User: A binder must cover a target's greasy side chains without stranding the polar groups among them. How does that problem look on this thioester dehydrase from Alteromonadales?

Target: MTENNNTVPEILSVRTENDKVTLELYVSEQLSYFSGHFPGAPILPGVVQLDWAVKYACEYLHMPTNVVHQVEVLKYQMVIKPDSKIELVLEQKSASKFTFALLSQSGTHASGRVIVKD

Starting minibinder, 70 residues: GDDEYYYLMLIDLARRIESGKLSENQPNLAVLIIQEFLKNNEKGKQPEFMSAADIPFLEDALEIVIKKKQ

In silico complex, binder last:
Amino acid sequence: MTENNNTVPEILSVRTENDKVTLELYVSEQLSYFSGHFPGAPILPGVVQLDWAVKYACEYLHMPTNVVHQVEVLKYQMVIKPDSKIELVLEQKSASKFTFALLSQSGTHASGRVIVKD
Amino acid sequence: GDDEYYYLMLIDLARRIESGKLSENQPNLAVLIIQEFLKNNEKGKQPEFMSAADIPFLEDALEIVIKKKQ
């Protein structure tokens, strides 16, 4: 096994509807991002949430590159804790633009619009 | 609340920049996150839960990442 699961979530399922992809993710407490962040209150870093959105947009949408030019309407609204099940909803908006949302039964954790370099 | 969570995300990001705990595509994303926040928040008009000193702190962190990208 060459992949390191300490930096990416487990993908439990993938559902595709035209330009929209929904991934069900398990955010394991074993992820390296929880070490030291924060003692007694482990939460998933915001930059990691965006990083995952870009990674999976490139894998499941039709993005020409993973080099991000701009992010817009970026919001972090609720913490993502260890051992959480989170939906990542990705939607292609144009050749170089997608939106993402990270959702759970509690509501929206993060959302934004991403423009890649073409 | 929601505002405090966003603040925590930004401060954590600045700390990760300073400690070099960003990898692969994350430094570029860090620049964009901080730039988007700073564009929408002027020094002296930052959210109540942030001090005026937090803006220069974020600007210093941004400069570190930008210089490393070159």
């Amino acid at each position: 096994m060459t992949e390191n699961n300490n930096t990416v979530p487990e993908i439990l399922s993938v559902r595709t509807e035209n330009d929209k992809v929904t991934l069900e993710l398990y955010v394991s407490e074993q992820l390296s991002y929880f070490s030291g962040h924060f003692p007694g209150a482990p939460i998933l870093p915001g930059v990691v949430q965006l990083d995952w959105a870009v990674k999976y947009a490139c894998e499941y949408l039709h993005m020409p590159t993973n080099v991000v030019h701009q992010v817009e309407v970026l919001k972090y609204q609720m913490v993502i804790k260890p051992d959480s099940k989170i939906e990542l909803v990705l939607e292609q908006k144009s050749a170089s633009k997608f939106t993402f949302a990270l959702l759970s039964q509690s509501g929206t954790h993060a959302s934004g619009r991403v423009i890649v370099k073409d | 609340g929601d505002d405090e969570y966003y603040y925590l995300m930004l401060i954590d990001l600045a700390r990760r920049i300073e400690s070099g705990k960003l990898s692969e595509n994350q430094p570029n994303l860090a620049v964009l996150i901080i730039q988007e926040f700073l564009k929408n928040n002027e020094k002296g008009k930052q959210p109540e839960f942030m001090s005026a000193a937090d803006i220069p702190f974020l600007e210093d962190a941004l400069e570190i990442v930008i210089k490393k990208k070159q």

Advisor: The target's site mixes nonpolar Pro45, Val47 and Leu50 with aromatic Tyr76, polar His37, charged Asp51 and exposed backbone. The binder lays its first two helices across it. All structures and binding changes discussed here are computed, with no measurement to confirm them. Each candidate is compared with the baseline, the best design so far.

User: What do Y5F and L13F do in the first helix?

Advisor: They give a large predicted loss. Binder Tyr5 originally lies against target Tyr76 through Val79 and hydrogen-bonds to the Met78 backbone, while binder Leu13 meets target Val47. The candidate cannot be placed reliably. The missing hydroxyl or crowding at position 13 could matter, but neither is isolated.

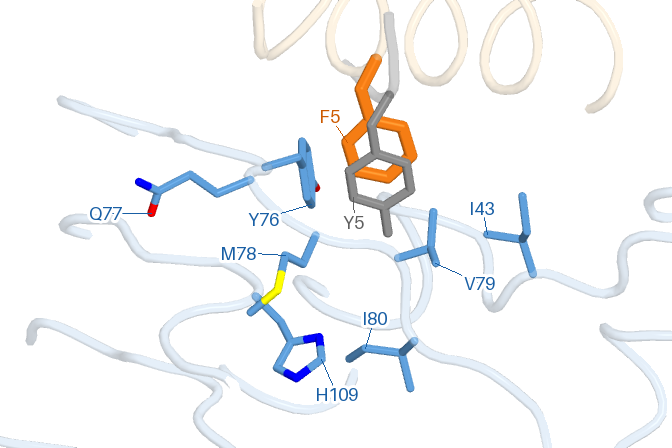
Y5F is shown near target Tyr76 and Met78, with the old side chain gray, the new one orange and target residues blue. Dashes in these pictures mark polar contacts in a single prediction; some don't hold up in repeat predictions, and the text doesn't count them.

User: And Y5R and D12E, with L32M in the second helix?

Advisor: That candidate is inferior by the score. Arg5 keeps only target Val79, suggesting that a flexible, charged chain covers this patch poorly. Glu12 touches target His37 but loses Asp12's hydrogen bond to it and its contact with Phe38. Met32 trades target Val68 for Val71. Any of these may contribute.

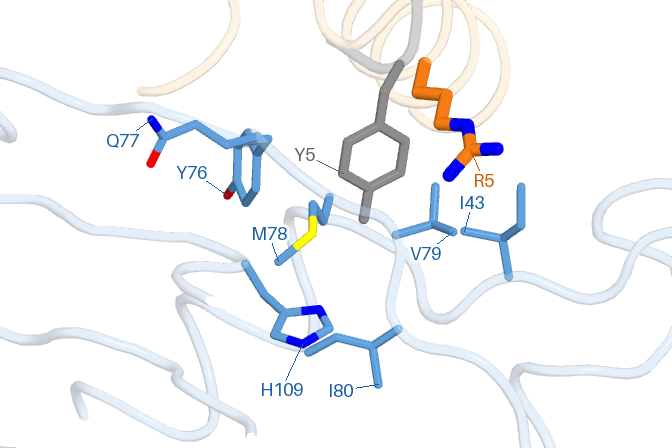
Y5R appears beside target Tyr76, Gln77, Met78 and Val79.

User: What about D12E alone?

Advisor: The calculation finds it about level, so Asp12 stays. The longer acid leaves target His37 and rests against Phe38 and Pro45. The hydrogen bond therefore seems replaceable, and the previous loss probably involves the other substitutions.

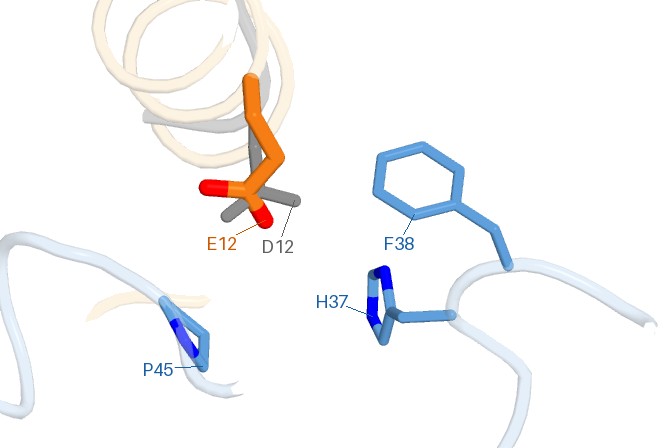
D12E is drawn with target His37, Phe38 and Pro45.

User: How do Y5L, M9Q and N25H fare?

Advisor: They bring a predicted gain and become the baseline. Leu5 covers the same target residues as tyrosine, without the hydrogen bond. In the first helix, Gln9 retains methionine's contacts with target Pro45, Gly46 and Tyr76 and adds hydrogen bonds to the Leu44 and Gly46 backbone. His25, in the second helix, only grazes target Asp51 and Asn66, as asparagine does. Binder Tyr6 also reaches target Leu74. An amide satisfying exposed backbone is a plausible reason, though the credit cannot be divided.

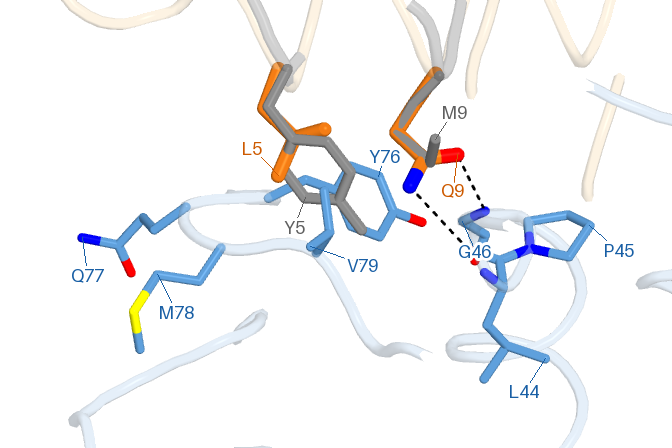
Y5L and M9Q are shown with target Leu44 through Gly46 and Tyr76 through Val79.

User: What happens with E18I in the first helix?

Advisor: It is superior by the score and is carried forward. Neither the acid nor the nonpolar isoleucine touches the target consistently, and binder Arg16 loses its hydrogen bond to the target Tyr33 backbone. The contacts do not explain this gain.

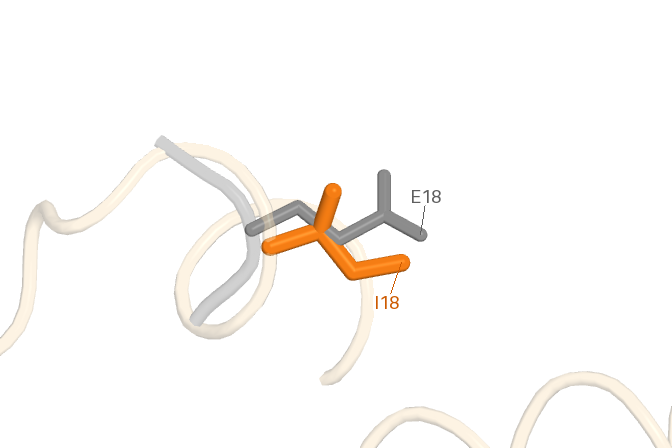
E18I is shown with no target residue close enough to draw.

User: And L13A?

Advisor: The calculation disfavors it. Alanine loses leucine's contact with target Val47, probably leaving that hydrophobic surface poorly covered. A new hydrogen bond from binder His25 to target Asn66 apparently does not compensate.

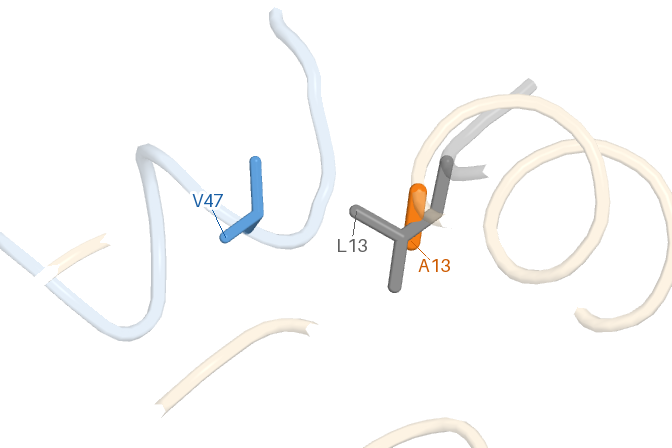
L13A appears beside target Val47.

User: What about Q9F with the loop substitution L22W?

Advisor: The predicted loss is large. Phe9 reaches target His37 and Ile43, but its ring cannot make glutamine's backbone hydrogen bonds. Trp22 loses leucine's faint touch on target Val47, and binder Gln26 loses its hydrogen bond to target Tyr33. Extra packing seems a poor exchange for polar pairing, although the tryptophan may share the blame.

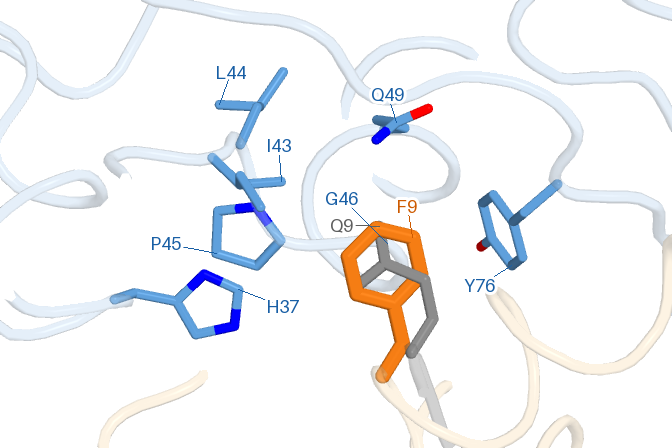
Q9F is drawn among target His37, Ile43, Leu44, Gly46 and Tyr76.

User: How does L13K compare?

Advisor: It is far inferior by the score, and no dependable bound arrangement emerges. Lysine puts a charge where leucine meets target Val47, and burying it would likely be costly. Together with alanine, this suggests that the position needs both reach and nonpolar character.

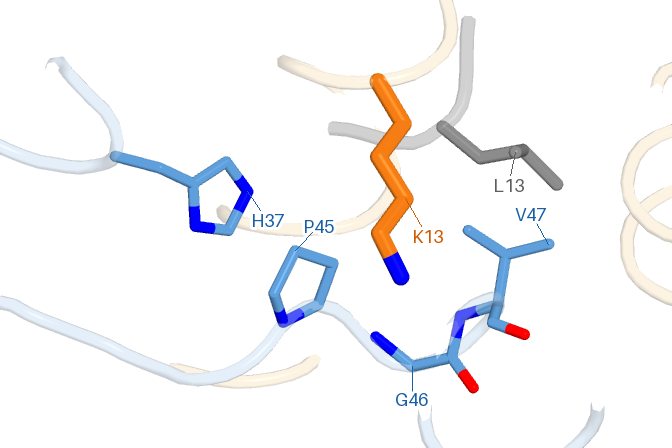
L13K is shown near target His37, Pro45, Gly46 and Val47.

User: And D2N, in the binder's opening loop?

Advisor: The score is essentially unchanged, so Asp2 remains. Aspartate brushes target Tyr76 and Gln77, whereas asparagine settles against Gln77. Charge seems to matter little at this edge.

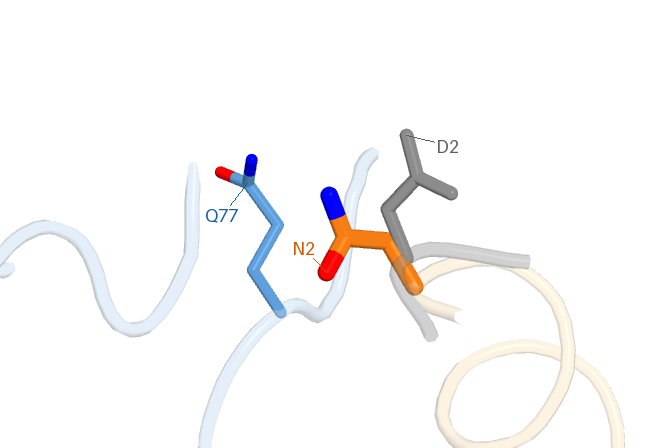
D2N appears next to target Gln77.

User: What do Q9K, L13F and L29Y do together?

Advisor: They are strongly disfavored by the calculation. In the baseline, Gln9 bonds to target backbone, Leu13 covers target Val47, and Leu29 in the second helix sits against target Leu50, Asp51 and Val68. Added charge and bulk may disrupt this fit, but the candidate's placement is too uncertain to show how.

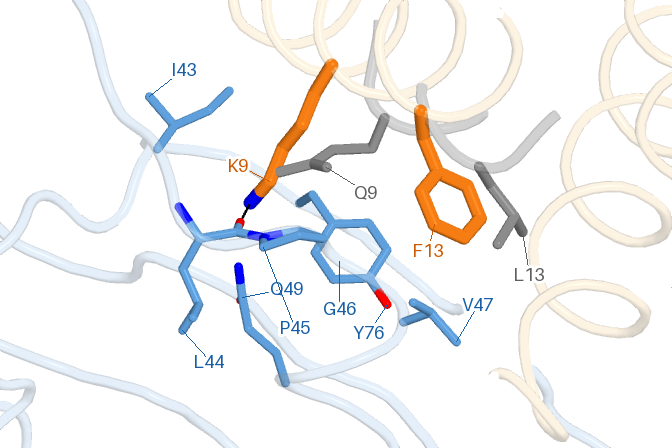
Q9K and L13F are drawn with target Leu44, Gly46, Val47 and Tyr76.

User: What about Y6W, N28Y and L32S?

Advisor: A large predicted loss follows, and the binder shifts. Trp6, in the first helix, trades target Leu74 for Gly46. Tyr28, in the second, lies along target Val68 through Gln70 but lacks asparagine's hydrogen bond to the Val68 backbone. Small, polar Ser32 keeps target Val71 while losing Val68 and His69. Binder Leu5 also leaves most of its patch, so the damage appears spread across both helices.

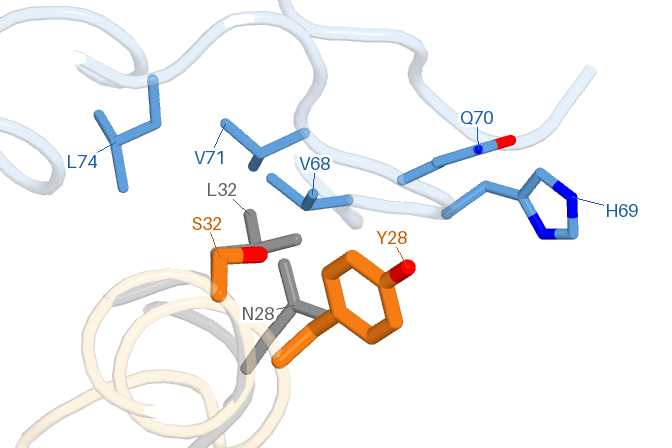
L32S and N28Y are shown near target Val68 through Val71, with the old binder laid onto the new pose.

User: How do L8F and P56K turn out?

Advisor: This candidate is far superior by the score and becomes the baseline. Leu8, in the first helix, has no lasting target contact, whereas Phe8 reaches target Phe38 and Ile43. Position 56, in the third helix, makes no regular contact before or after. A larger ring covering more hydrophobic surface is the visible explanation, but a contribution from P56K cannot be excluded.

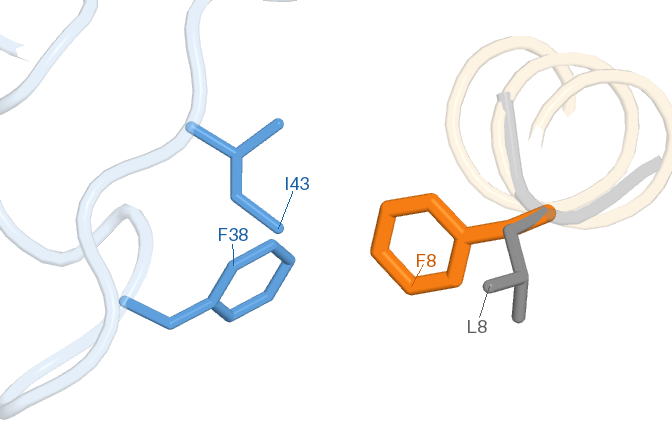
L8F appears beside target Phe38 and Ile43.

User: And D2A, with P27A and N40Q in the second helix?

Advisor: They produce a predicted loss. None of these positions holds a target contact in either design. Elsewhere, binder Gln9 and Asn28 lose hydrogen bonds to the backbone of target Leu44 and Val68, while binder His25 gains bonds to target Asp51 and Asn66. The effect may be indirect, through how the helices sit.

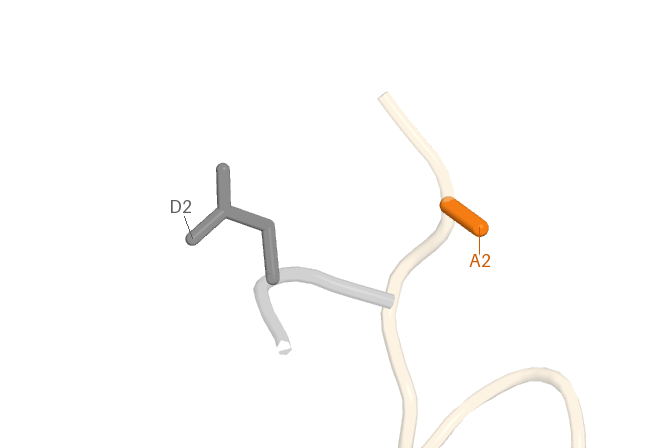
D2A is shown with the old binder laid onto the new pose and no target residue close enough to draw.

User: What about Y6F, L10A and S19E, all in the first helix?

Advisor: The calculation strongly disfavors them. Phe6 keeps tyrosine's contacts with target Leu74 and Tyr76, and positions 10 and 19 have no persistent target partner either way. However, binder Phe8 loses target Phe38 and Ile43. Shrinking Leu10 might weaken the helix's support, though no substitution is isolated.

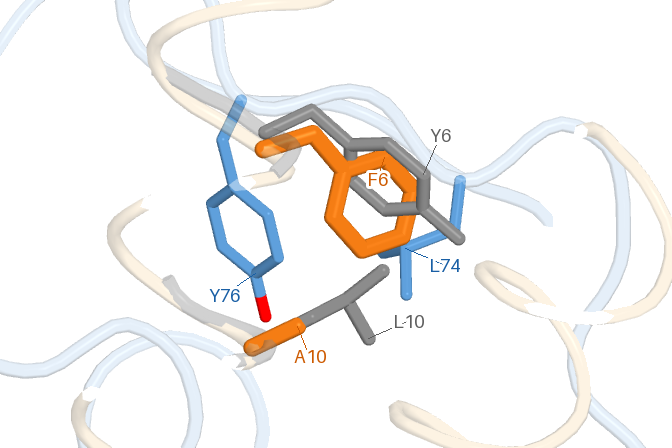
Y6F and L10A are drawn with target Leu74 and Tyr76.

User: What does H25S do?

Advisor: It roughly ties with the baseline and is not kept. Serine hydrogen-bonds to target Asp51, which histidine only skims. Such a bond may simply replace one with water.

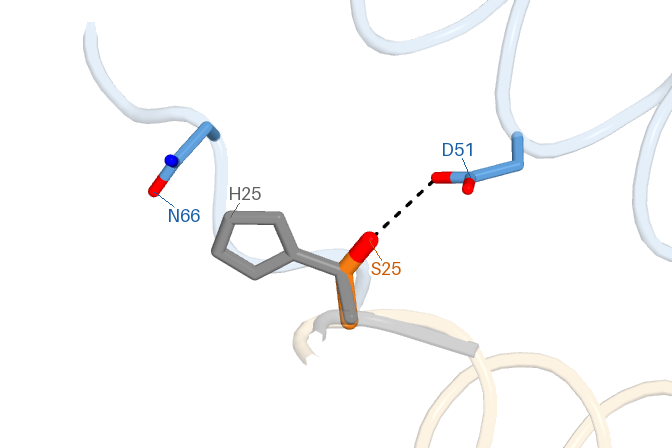
H25S appears near target Asp51 and Asn66.

User: And E36R, in the second helix?

Advisor: There is no clear predicted change, so Glu36 stays. Glutamate lightly touches target Gln70 and Val71, while arginine meets the oppositely charged target Glu72. Any benefit may be offset as binder Gln9 loses its bond to target Leu44 and binder Ile33 leaves target Val47.

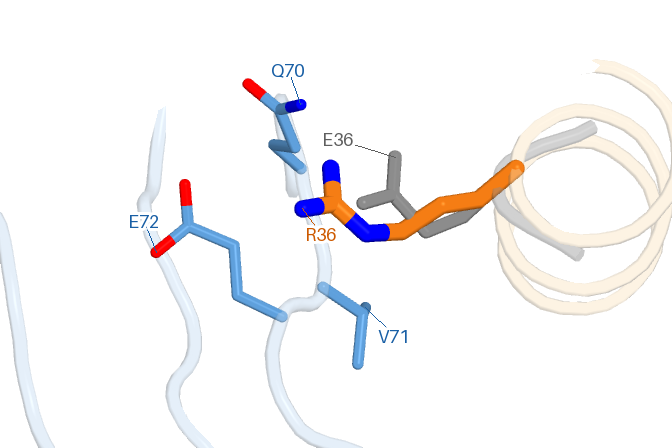
E36R is shown with target Gln70, Val71 and Glu72.

User: How does N40Q fare with the loop substitution K45E?

Advisor: The pair is inferior by the score. One lengthens an amide and the other reverses a charge, but neither position engages the target steadily before or after, so the contacts offer no explanation.

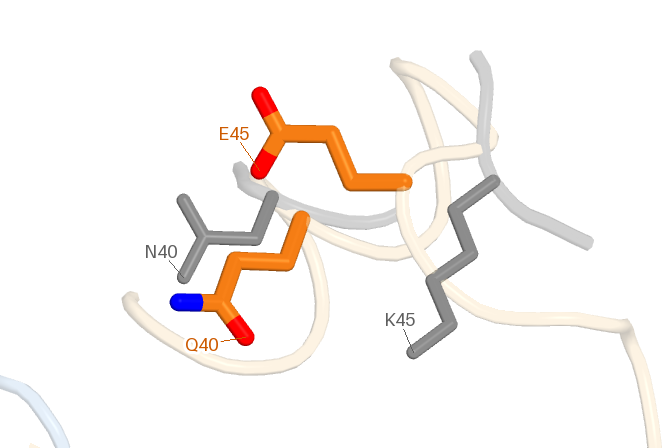
N40Q and K45E are shown with no target residue near enough to draw.

User: Which design is best overall, and what does this target want?

Advisor: The best carries Y5L, L8F, M9Q, E18I, N25H and P56K. It is far superior to the start by the score, and its interface is confidently predicted.

Final sequence: GDDELYYFQLIDLARRIISGKLSEHQPNLAVLIIQEFLKNNEKGKQPEFMSAADIKFLEDALEIVIKKKQ

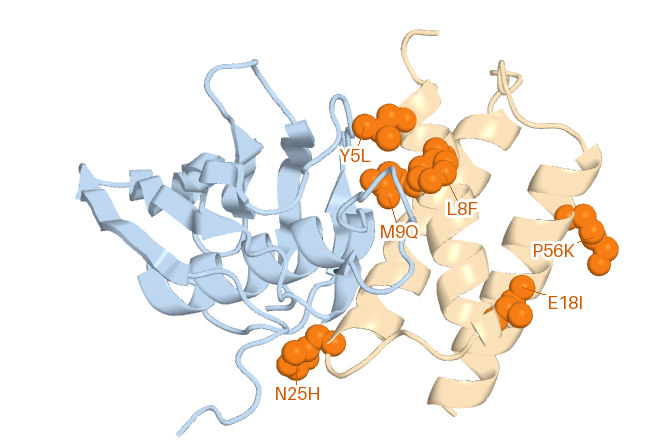
The final complex has the target in pale blue, the binder in pale orange and side chains that differ from the start as orange spheres.

The predictions favor fitted hydrophobic side chains around a few well-placed polar groups. The clearest case is binder Leu13 against target Val47. On evidence from combined substitutions, they also favor aromatic Phe8 against target Phe38 and Ile43, nonpolar Leu5 along target Tyr76 through Val79, and the Gln9 amide bonded to target backbone. Binder Tyr6, Asp12 and Arg16 complete this face, with glutamate tolerated at position 12.

On the binder's second helix, the favored design keeps Leu29, Leu32 and Ile33 over the target surface formed by Val47, Leu50, Val68 and Leu74. Binder Gln26 hydrogen-bonds to target Tyr33 and Asp51, and binder Asn28 to the target Val68 backbone.

The calculation disfavors alanine or lysine at binder position 13, along with combinations containing phenylalanine there, phenylalanine or lysine at 9, or tyrosine at 28 with serine at 32. Extra polar contacts at positions 2, 25 and 36 bring no predicted gain, and substitutions without target contacts should not be assumed neutral.